A tyrosine on an exposed strand is the landmark of this site on a winged helix-turn-helix domain-containing protein from Serratia. Its backbone is open to pairing with another strand, and its ring offers a broad face for packing.

The target sequence is: MMTDSREEKLYGFIINGNVQLDIANRRLSRFYSPTEKSALFAYVMLNKTMLQLLIYLLENACRNEISSKEDILRHLWDEQEDFSSNQRLWQVMKELKLKLKAIELPSDFIVSIKGKGYSVKEYSIVALFYK

The starting design, a 64-residue minibinder, is: DKLPVVVFSSNPELAEEILEKVEEEDLTEEEIIELAKEILKKYGEKEVPIKIGDRIIRIPVRVQ

Backbone model:
């Protein structure tokens, strides 16, 4: 049986109060306070694969769940773990981390937990839904 | 490896137009600069700082 929350569509996330993920536009934006910069916004864009990976990681983080490599591969590509799929995940993860660093999220925002998978460090993460 | 590109702007539409093209194509730094100049003509902003990797390039615009 489906819950009432199923009618709500995930719109994005706010991270640390100053970074917003906009899912529809595949965009991360960061607000700078006037003391940091001239009240400018900084923007990066994610491709579809990086976006889906980030959403999955953030959703699991909101539930205090580690994202296993097996589950990530199944979610993104419906694939089993092998050399090729592991290399593809490693490359997408590397690219995602570069985008996060470019928007000045900490380098340890996504952490690898040996033997278990990936987690997002304990930051303020707020999911945003339409209506 | 493709270097991340960051656009600094108060206008999300300007940023999206630049970033969408940059993400779809393998543009050189020179090509990014020329793309940004073309797009800036539409929006009338004075300057768009663009970060490529660790370098910031300030792209000048005609002021109307």
């Amino acid at each position: 049986m489906m819950t009432d929350s199923r009618e709500e569509k995930l719109y994005g996330f706010i991270i640390n109060g100053n970074v917003q993920l906009d899912i529809a536009n595949r965009r991360l934006s960061r607000f700078y306070s006037p003391t940091e910069k001239s009240a400018l916004f900084a923007y990066v864009m994610l491709n579809k694969t990086m976006l889906q990976l980030l959403i999955y990681l953030l959703e699991n983080a909101c539930r205090n769940e580690i994202s296993s490599k097996e589950d990530i591969l199944r979610h993104l590509w419906d694939e089993q773990e092998d050399f090729s799929s592991n290399q593809r995940l490693w490359q997408v993860m590397k690219e995602l981390k570069l985008k996060l660093k470019a928007i000045e999220l900490p380098s340890d925002f996504i952490v690898s937990i040996k033997g278990k998978g990936y987690s997002v460090k304990e930051y303020s993460i707020v999911a945003l839904f339409y209506k | 490896d493709k270097l991340p590109v960051v656009v600094f702007s108060s206008n999300p539409e300007l940023a999206e137009e630049i970033l969408e093209k940059v993400e779809e194509e393998d543009l050189t730094e020179e090509e990014i600069i020329e793309l940004a100049k073309e797009i800036l003509k539409k929006y009338g902003e004075k300057e768009v700082p663009i970060k490529i990797g660790d370098r910031i390039i300030r792209i000048p615009v005609r002021v109307q």

All structures and binding outcomes here are computed, and none is measured.

That tyrosine is target Y43. The binder's first strand pairs with it and with target F41, while the binder's first helix lies over target Y43, V44 and M45. Each round makes one or more swaps in the baseline, the best binder so far.

The first round tries E20L, replacing a helix glutamate that rests against target M45. Where this swap is made, predicted affinity is preserved. Leucine touches the same methionine, suggesting that the contact needs no charge. The baseline keeps E20.

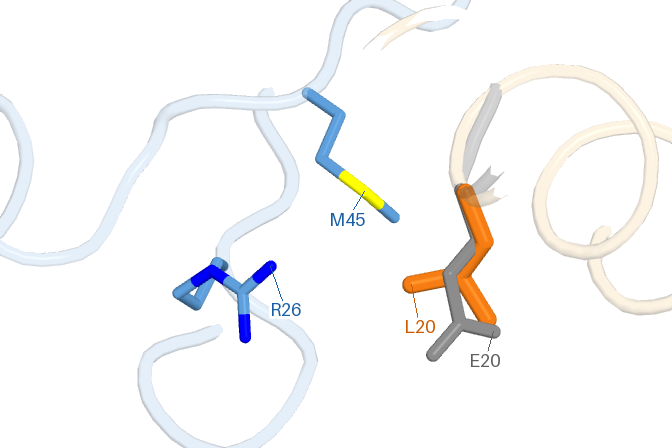
E20L beside target R26 and M45, with the old side chain gray, the new one orange and target residues blue. Only one of the repeated predictions is pictured each time, with dashes for its possible hydrogen bonds; the text follows the consensus of the predictions, so the two can differ.

V6F changes a first-strand valine that nestles among target A42, V44 and A102. For the binder carrying it, predicted association is strongly disfavored relative to the baseline. No reliable pose emerges. A phenyl ring is probably too bulky for the space, and valine stays.

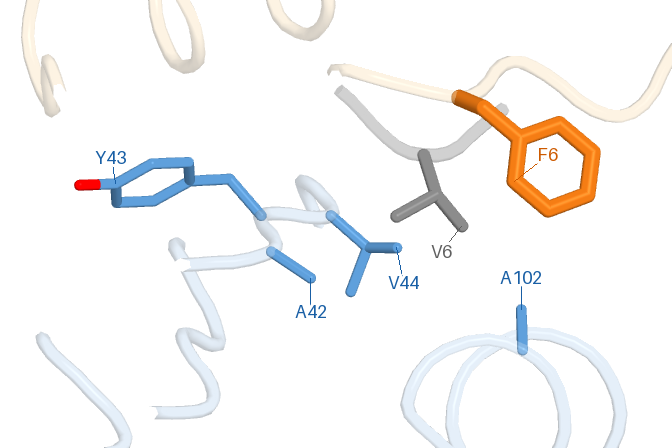
V6F, laid onto the earlier pose, with target A42, Y43, V44 and A102.

Consider V7I+P12K. Binder V7 pairs backbone to backbone with target Y43, and P12, in the helix, leans on that tyrosine. Predicted affinity is lowered, and neither swap is kept. I7 retains the pairing, while K12 touches Y43 but also brings its positive charge against target R27. Repulsion is plausible, though either swap could be responsible.

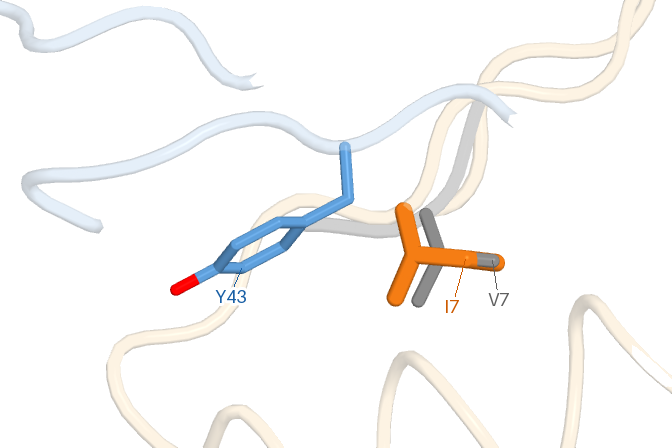
V7I beside target Y43.

F8Y adds a hydroxyl to a strand residue that contacts target Y32 and A42. With this swap, predicted affinity climbs, and Y8 enters the baseline. The ring still covers A42 but no longer packs against Y32, so the contacts do not explain the gain. A polar tip may suit a partly exposed position.

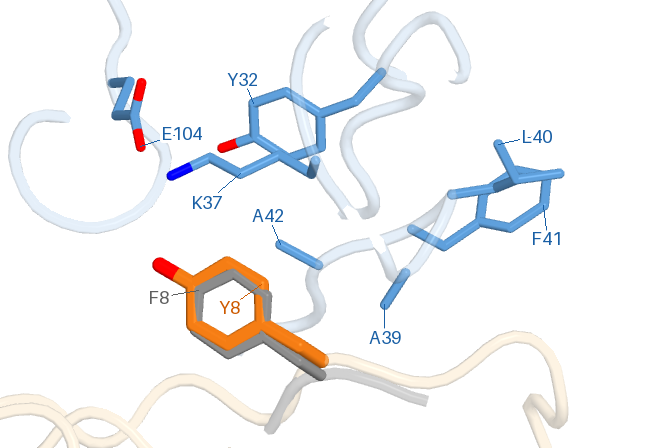
F8Y among target residues including Y32, K37 and A42.

E16D shortens the helix residue that forms a salt bridge with target R27. The modelled association is favored over the baseline, and D16 is carried forward. Aspartate keeps the bridge and touches target M45, while binder S9 gains a hydrogen bond to the backbone of target Y43. The shorter acid may let the binder settle closer.

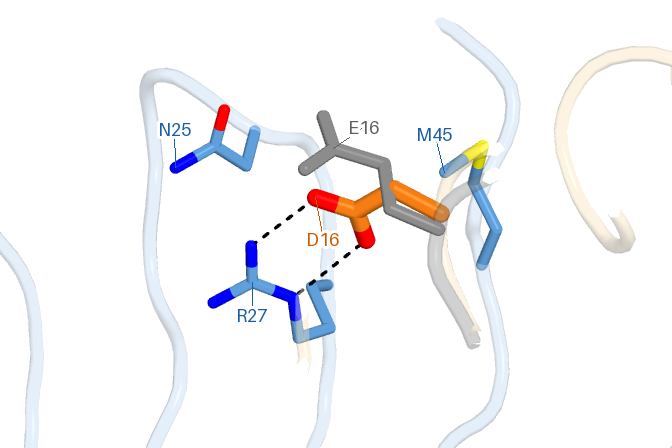
E16D with target N25, R27 and M45.

Next comes K51R, in the binder's second strand, where lysine donates a hydrogen bond to the backbone of target A102. Predicted affinity is neither raised nor lowered. Arginine finds no lasting partner on the target, which suggests that the bond is dispensable. K51 remains.

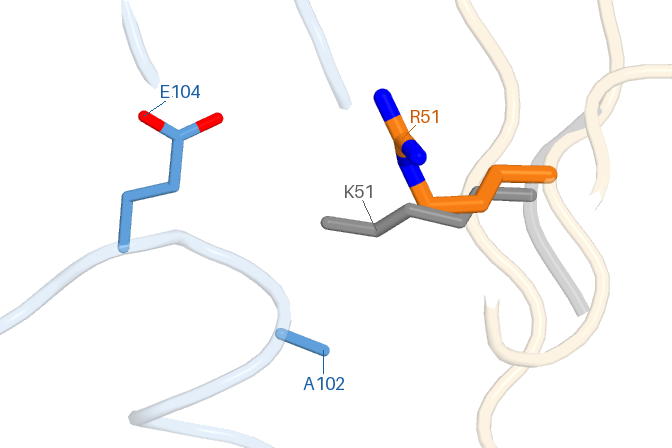
K51R near target A102 and E104.

Y8E puts an acid in place of the ring lying on target A42. Where it is made, predicted affinity falls sharply. Glutamate still touches A42 and forms a salt bridge with target K37, and binder P4 picks up target L98. These additions apparently cannot replace a broad aromatic surface, and the swap is dropped.

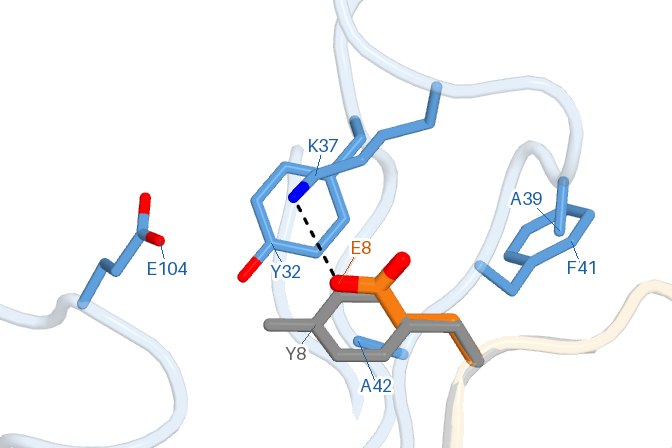
Y8E with nearby target residues, including Y32, K37 and A42.

Y8Q+E24R replaces the same ring on target A42, together with a helix glutamate that has no regular target contact. For this binder, predicted association is heavily disfavored, and the baseline stands. Q8 reaches A42, while R24 stays clear of the target. Losing the ring is the likelier cause, given Y8E, but the pair does not isolate it.

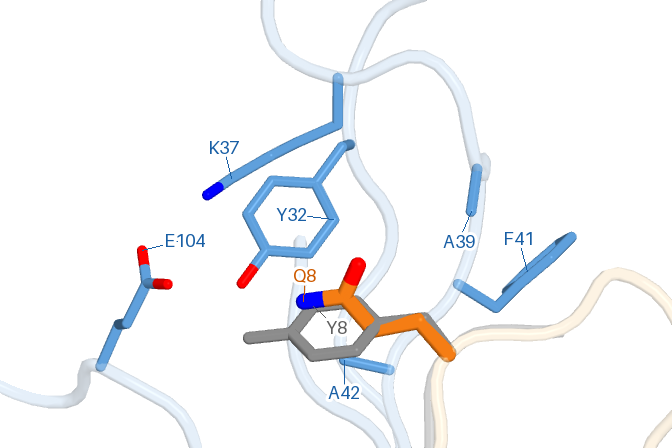
Y8Q with nearby target residues, including Y32, K37 and A42.

Consider E20K+K51V, which alters the glutamate on target M45 and the lysine bonded to target A102. Predicted affinity is greatly lowered, and the pair is set aside. The complex has no dependable pose, so no contacts explain the drop. The missing hydrogen bond seems insufficient as a cause, since K51R also gives it up.

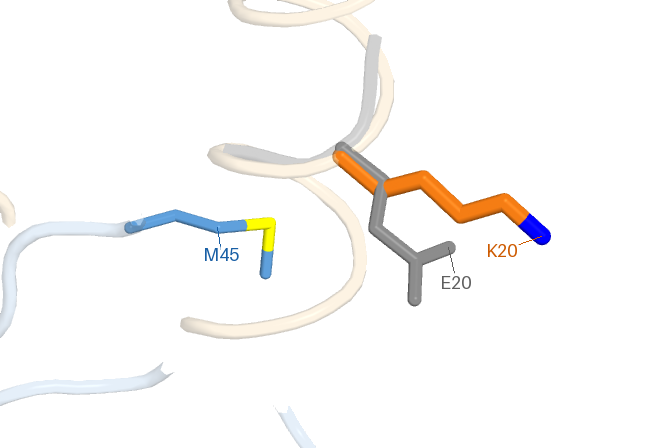
E20K, laid onto the earlier pose, beside target M45.

E23D shortens a helix glutamate that lies against target M45 and pairs with target K99. With this swap, predicted affinity slips. Aspartate loses both contacts and bridges to target R26 instead, while binder D16 comes to rest on target R27. Glutamate's extra reach is probably needed here, and E23 stays.

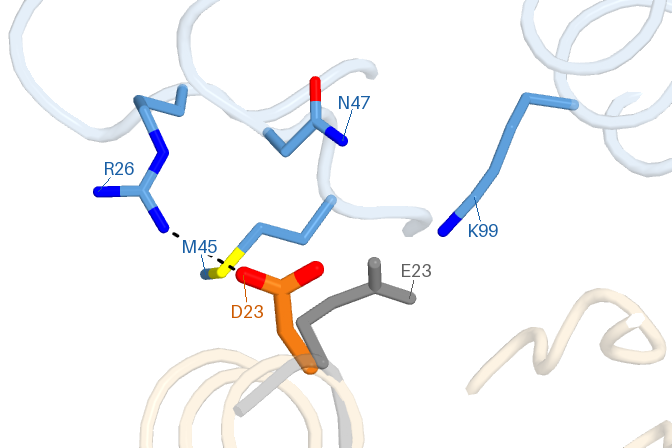
E23D with target R26, M45, N47 and K99.

E20K+I59V changes the glutamate on target M45 along with a third-strand isoleucine that makes no steady target contact. Predicted association is favored over the baseline, and both swaps are adopted. K20 touches M45, V59 stays off the target, and binder D1 loses a salt bridge to target K94. The contacts do not explain the gain, and neither swap can claim it alone. Lysine is evidently acceptable at binder position 20, which points to K51V, alone or in combination, for the earlier drop.

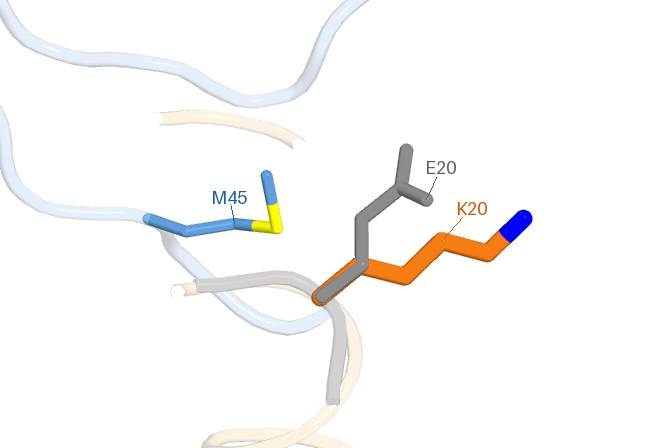
E20K beside target M45.

Now take S9T. This strand serine hydrogen-bonds to the backbones of target F41 and Y43. Predicted affinity is neither raised nor lowered, so S9 remains. Threonine keeps both bonds and adds packing on Y43, while binder D1 is no longer close to the like charge of target E95. The preserved bonds seem to matter more than the added methyl.

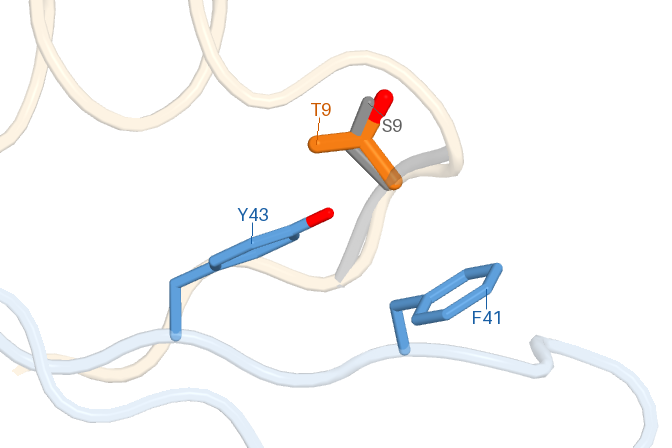
S9T with target F41 and Y43.

Y8W+A15I enlarges both the ring on target A42 and a helix alanine that sits against target Y43. Where these swaps are made, predicted affinity plunges, and both are discarded. The binder cannot be placed with confidence. Crowding is a reasonable guess, though it could arise at either position.

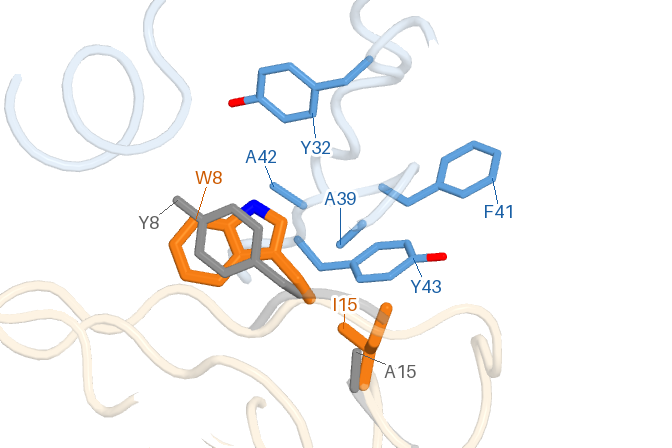
Y8W+A15I, laid onto the earlier pose, with target residues including Y32, A42 and Y43.

L19A trims a helix leucine that spans target Y43, V44 and M45. For this binder, predicted association is strongly disfavored. Alanine reaches only M45, and other contacts go too: binder V6 leaves target V44, and binder S9 and K51 lose their bonds to target Y43 and A102. Leucine appears to seat the whole interface, and it stays.

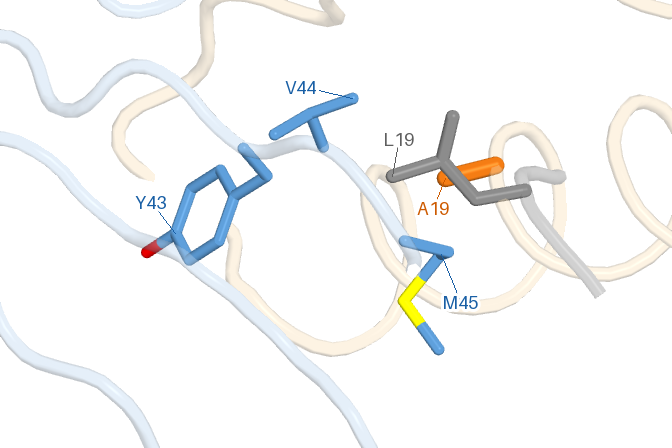
L19A with target Y43, V44 and M45.

Consider D1E+K20L. The binder's terminal aspartate lies near the like charge of target E95, and its K20 rests on target M45. Predicted affinity is level with the baseline, which is retained. E1 hydrogen-bonds to target Q91, and L20 keeps the methionine contact. Both positions seem tolerant, although opposing effects could cancel.

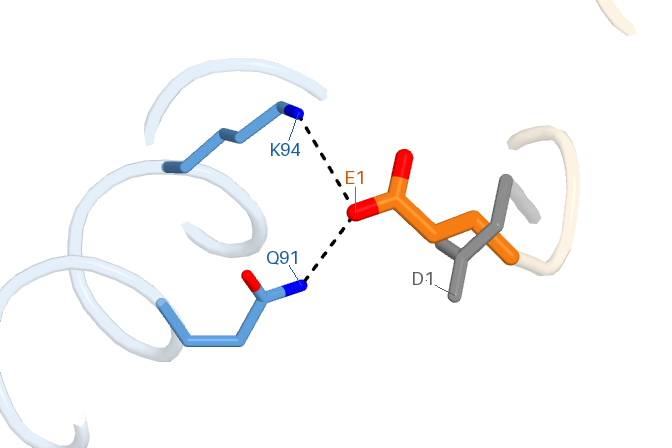
D1E near target Q91 and K94.

V7F puts a ring on the strand residue whose backbone pairs with target Y43. With this swap, predicted affinity drops steeply, and valine is kept. The pairing survives, so the contacts leave the loss unexplained. The larger side chain may disturb the binder's own packing.

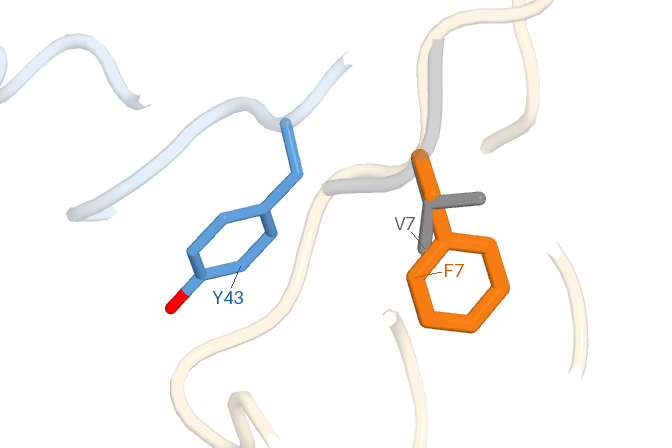
V7F beside target Y43.

A15M lengthens the helix alanine against target Y43. For the binder carrying it, predicted association is far less favorable than for the baseline, and the swap is not kept. Methionine touches target R27 and Y43, but binder P12 loses its contact with the tyrosine, and binder S9 its bond to that residue's backbone. The long side chain probably props the helix away, which would also fit the result with Y8W+A15I.

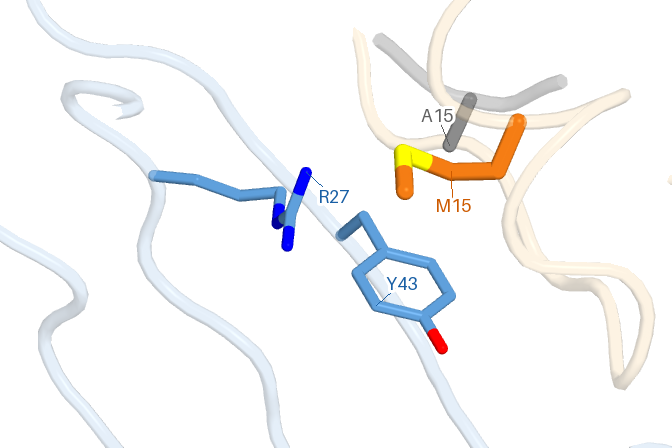
A15M with target R27 and Y43.

The best design overall carries F8Y+E16D+E20K+I59V. It is predicted to bind far better than the starting design, and its interface is modelled with confidence.

Its sequence is: DKLPVVVYSSNPELADEILKKVEEEDLTEEEIIELAKEILKKYGEKEVPIKIGDRIIRVPVRVQ

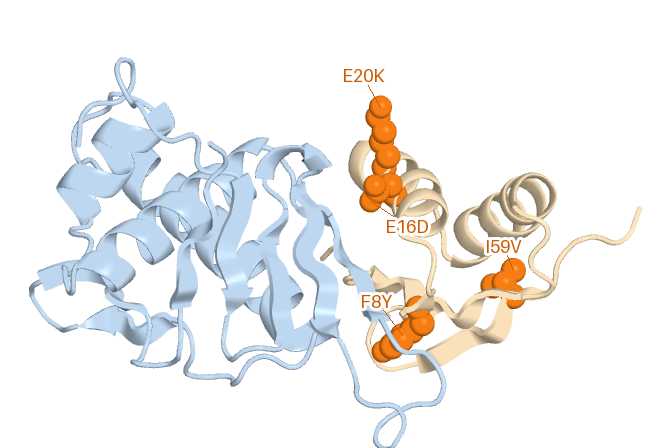
The final complex, with the target pale blue, the binder pale orange and side chains that differ from the start as orange spheres.

The predictions favor a binder that pairs its V7 and S9 with the backbone of target F41 and Y43, then fits closely around that strand. They favor valine at binder positions 6 and 7, tyrosine at 8 over target A42, and serine or threonine at 9. In the binder's helix, they favor a small alanine at 15 against target Y43 and leucine at 19 across target Y43, V44 and M45. The acids should match the distance to their partners: aspartate at 16 for target R27, glutamate at 23 for target K99. Binder position 20 accepts varied side chains, and 51 accepts lysine or arginine.

The changes to avoid are added bulk at binder positions 6, 7 and 15, loss of the ring at 8, and shortening at 19 or 23. Lysine at 12 and valine at 51 are also suspect, though each is tried only in a pair. On this target, an extra salt bridge is not predicted to make up for lost packing.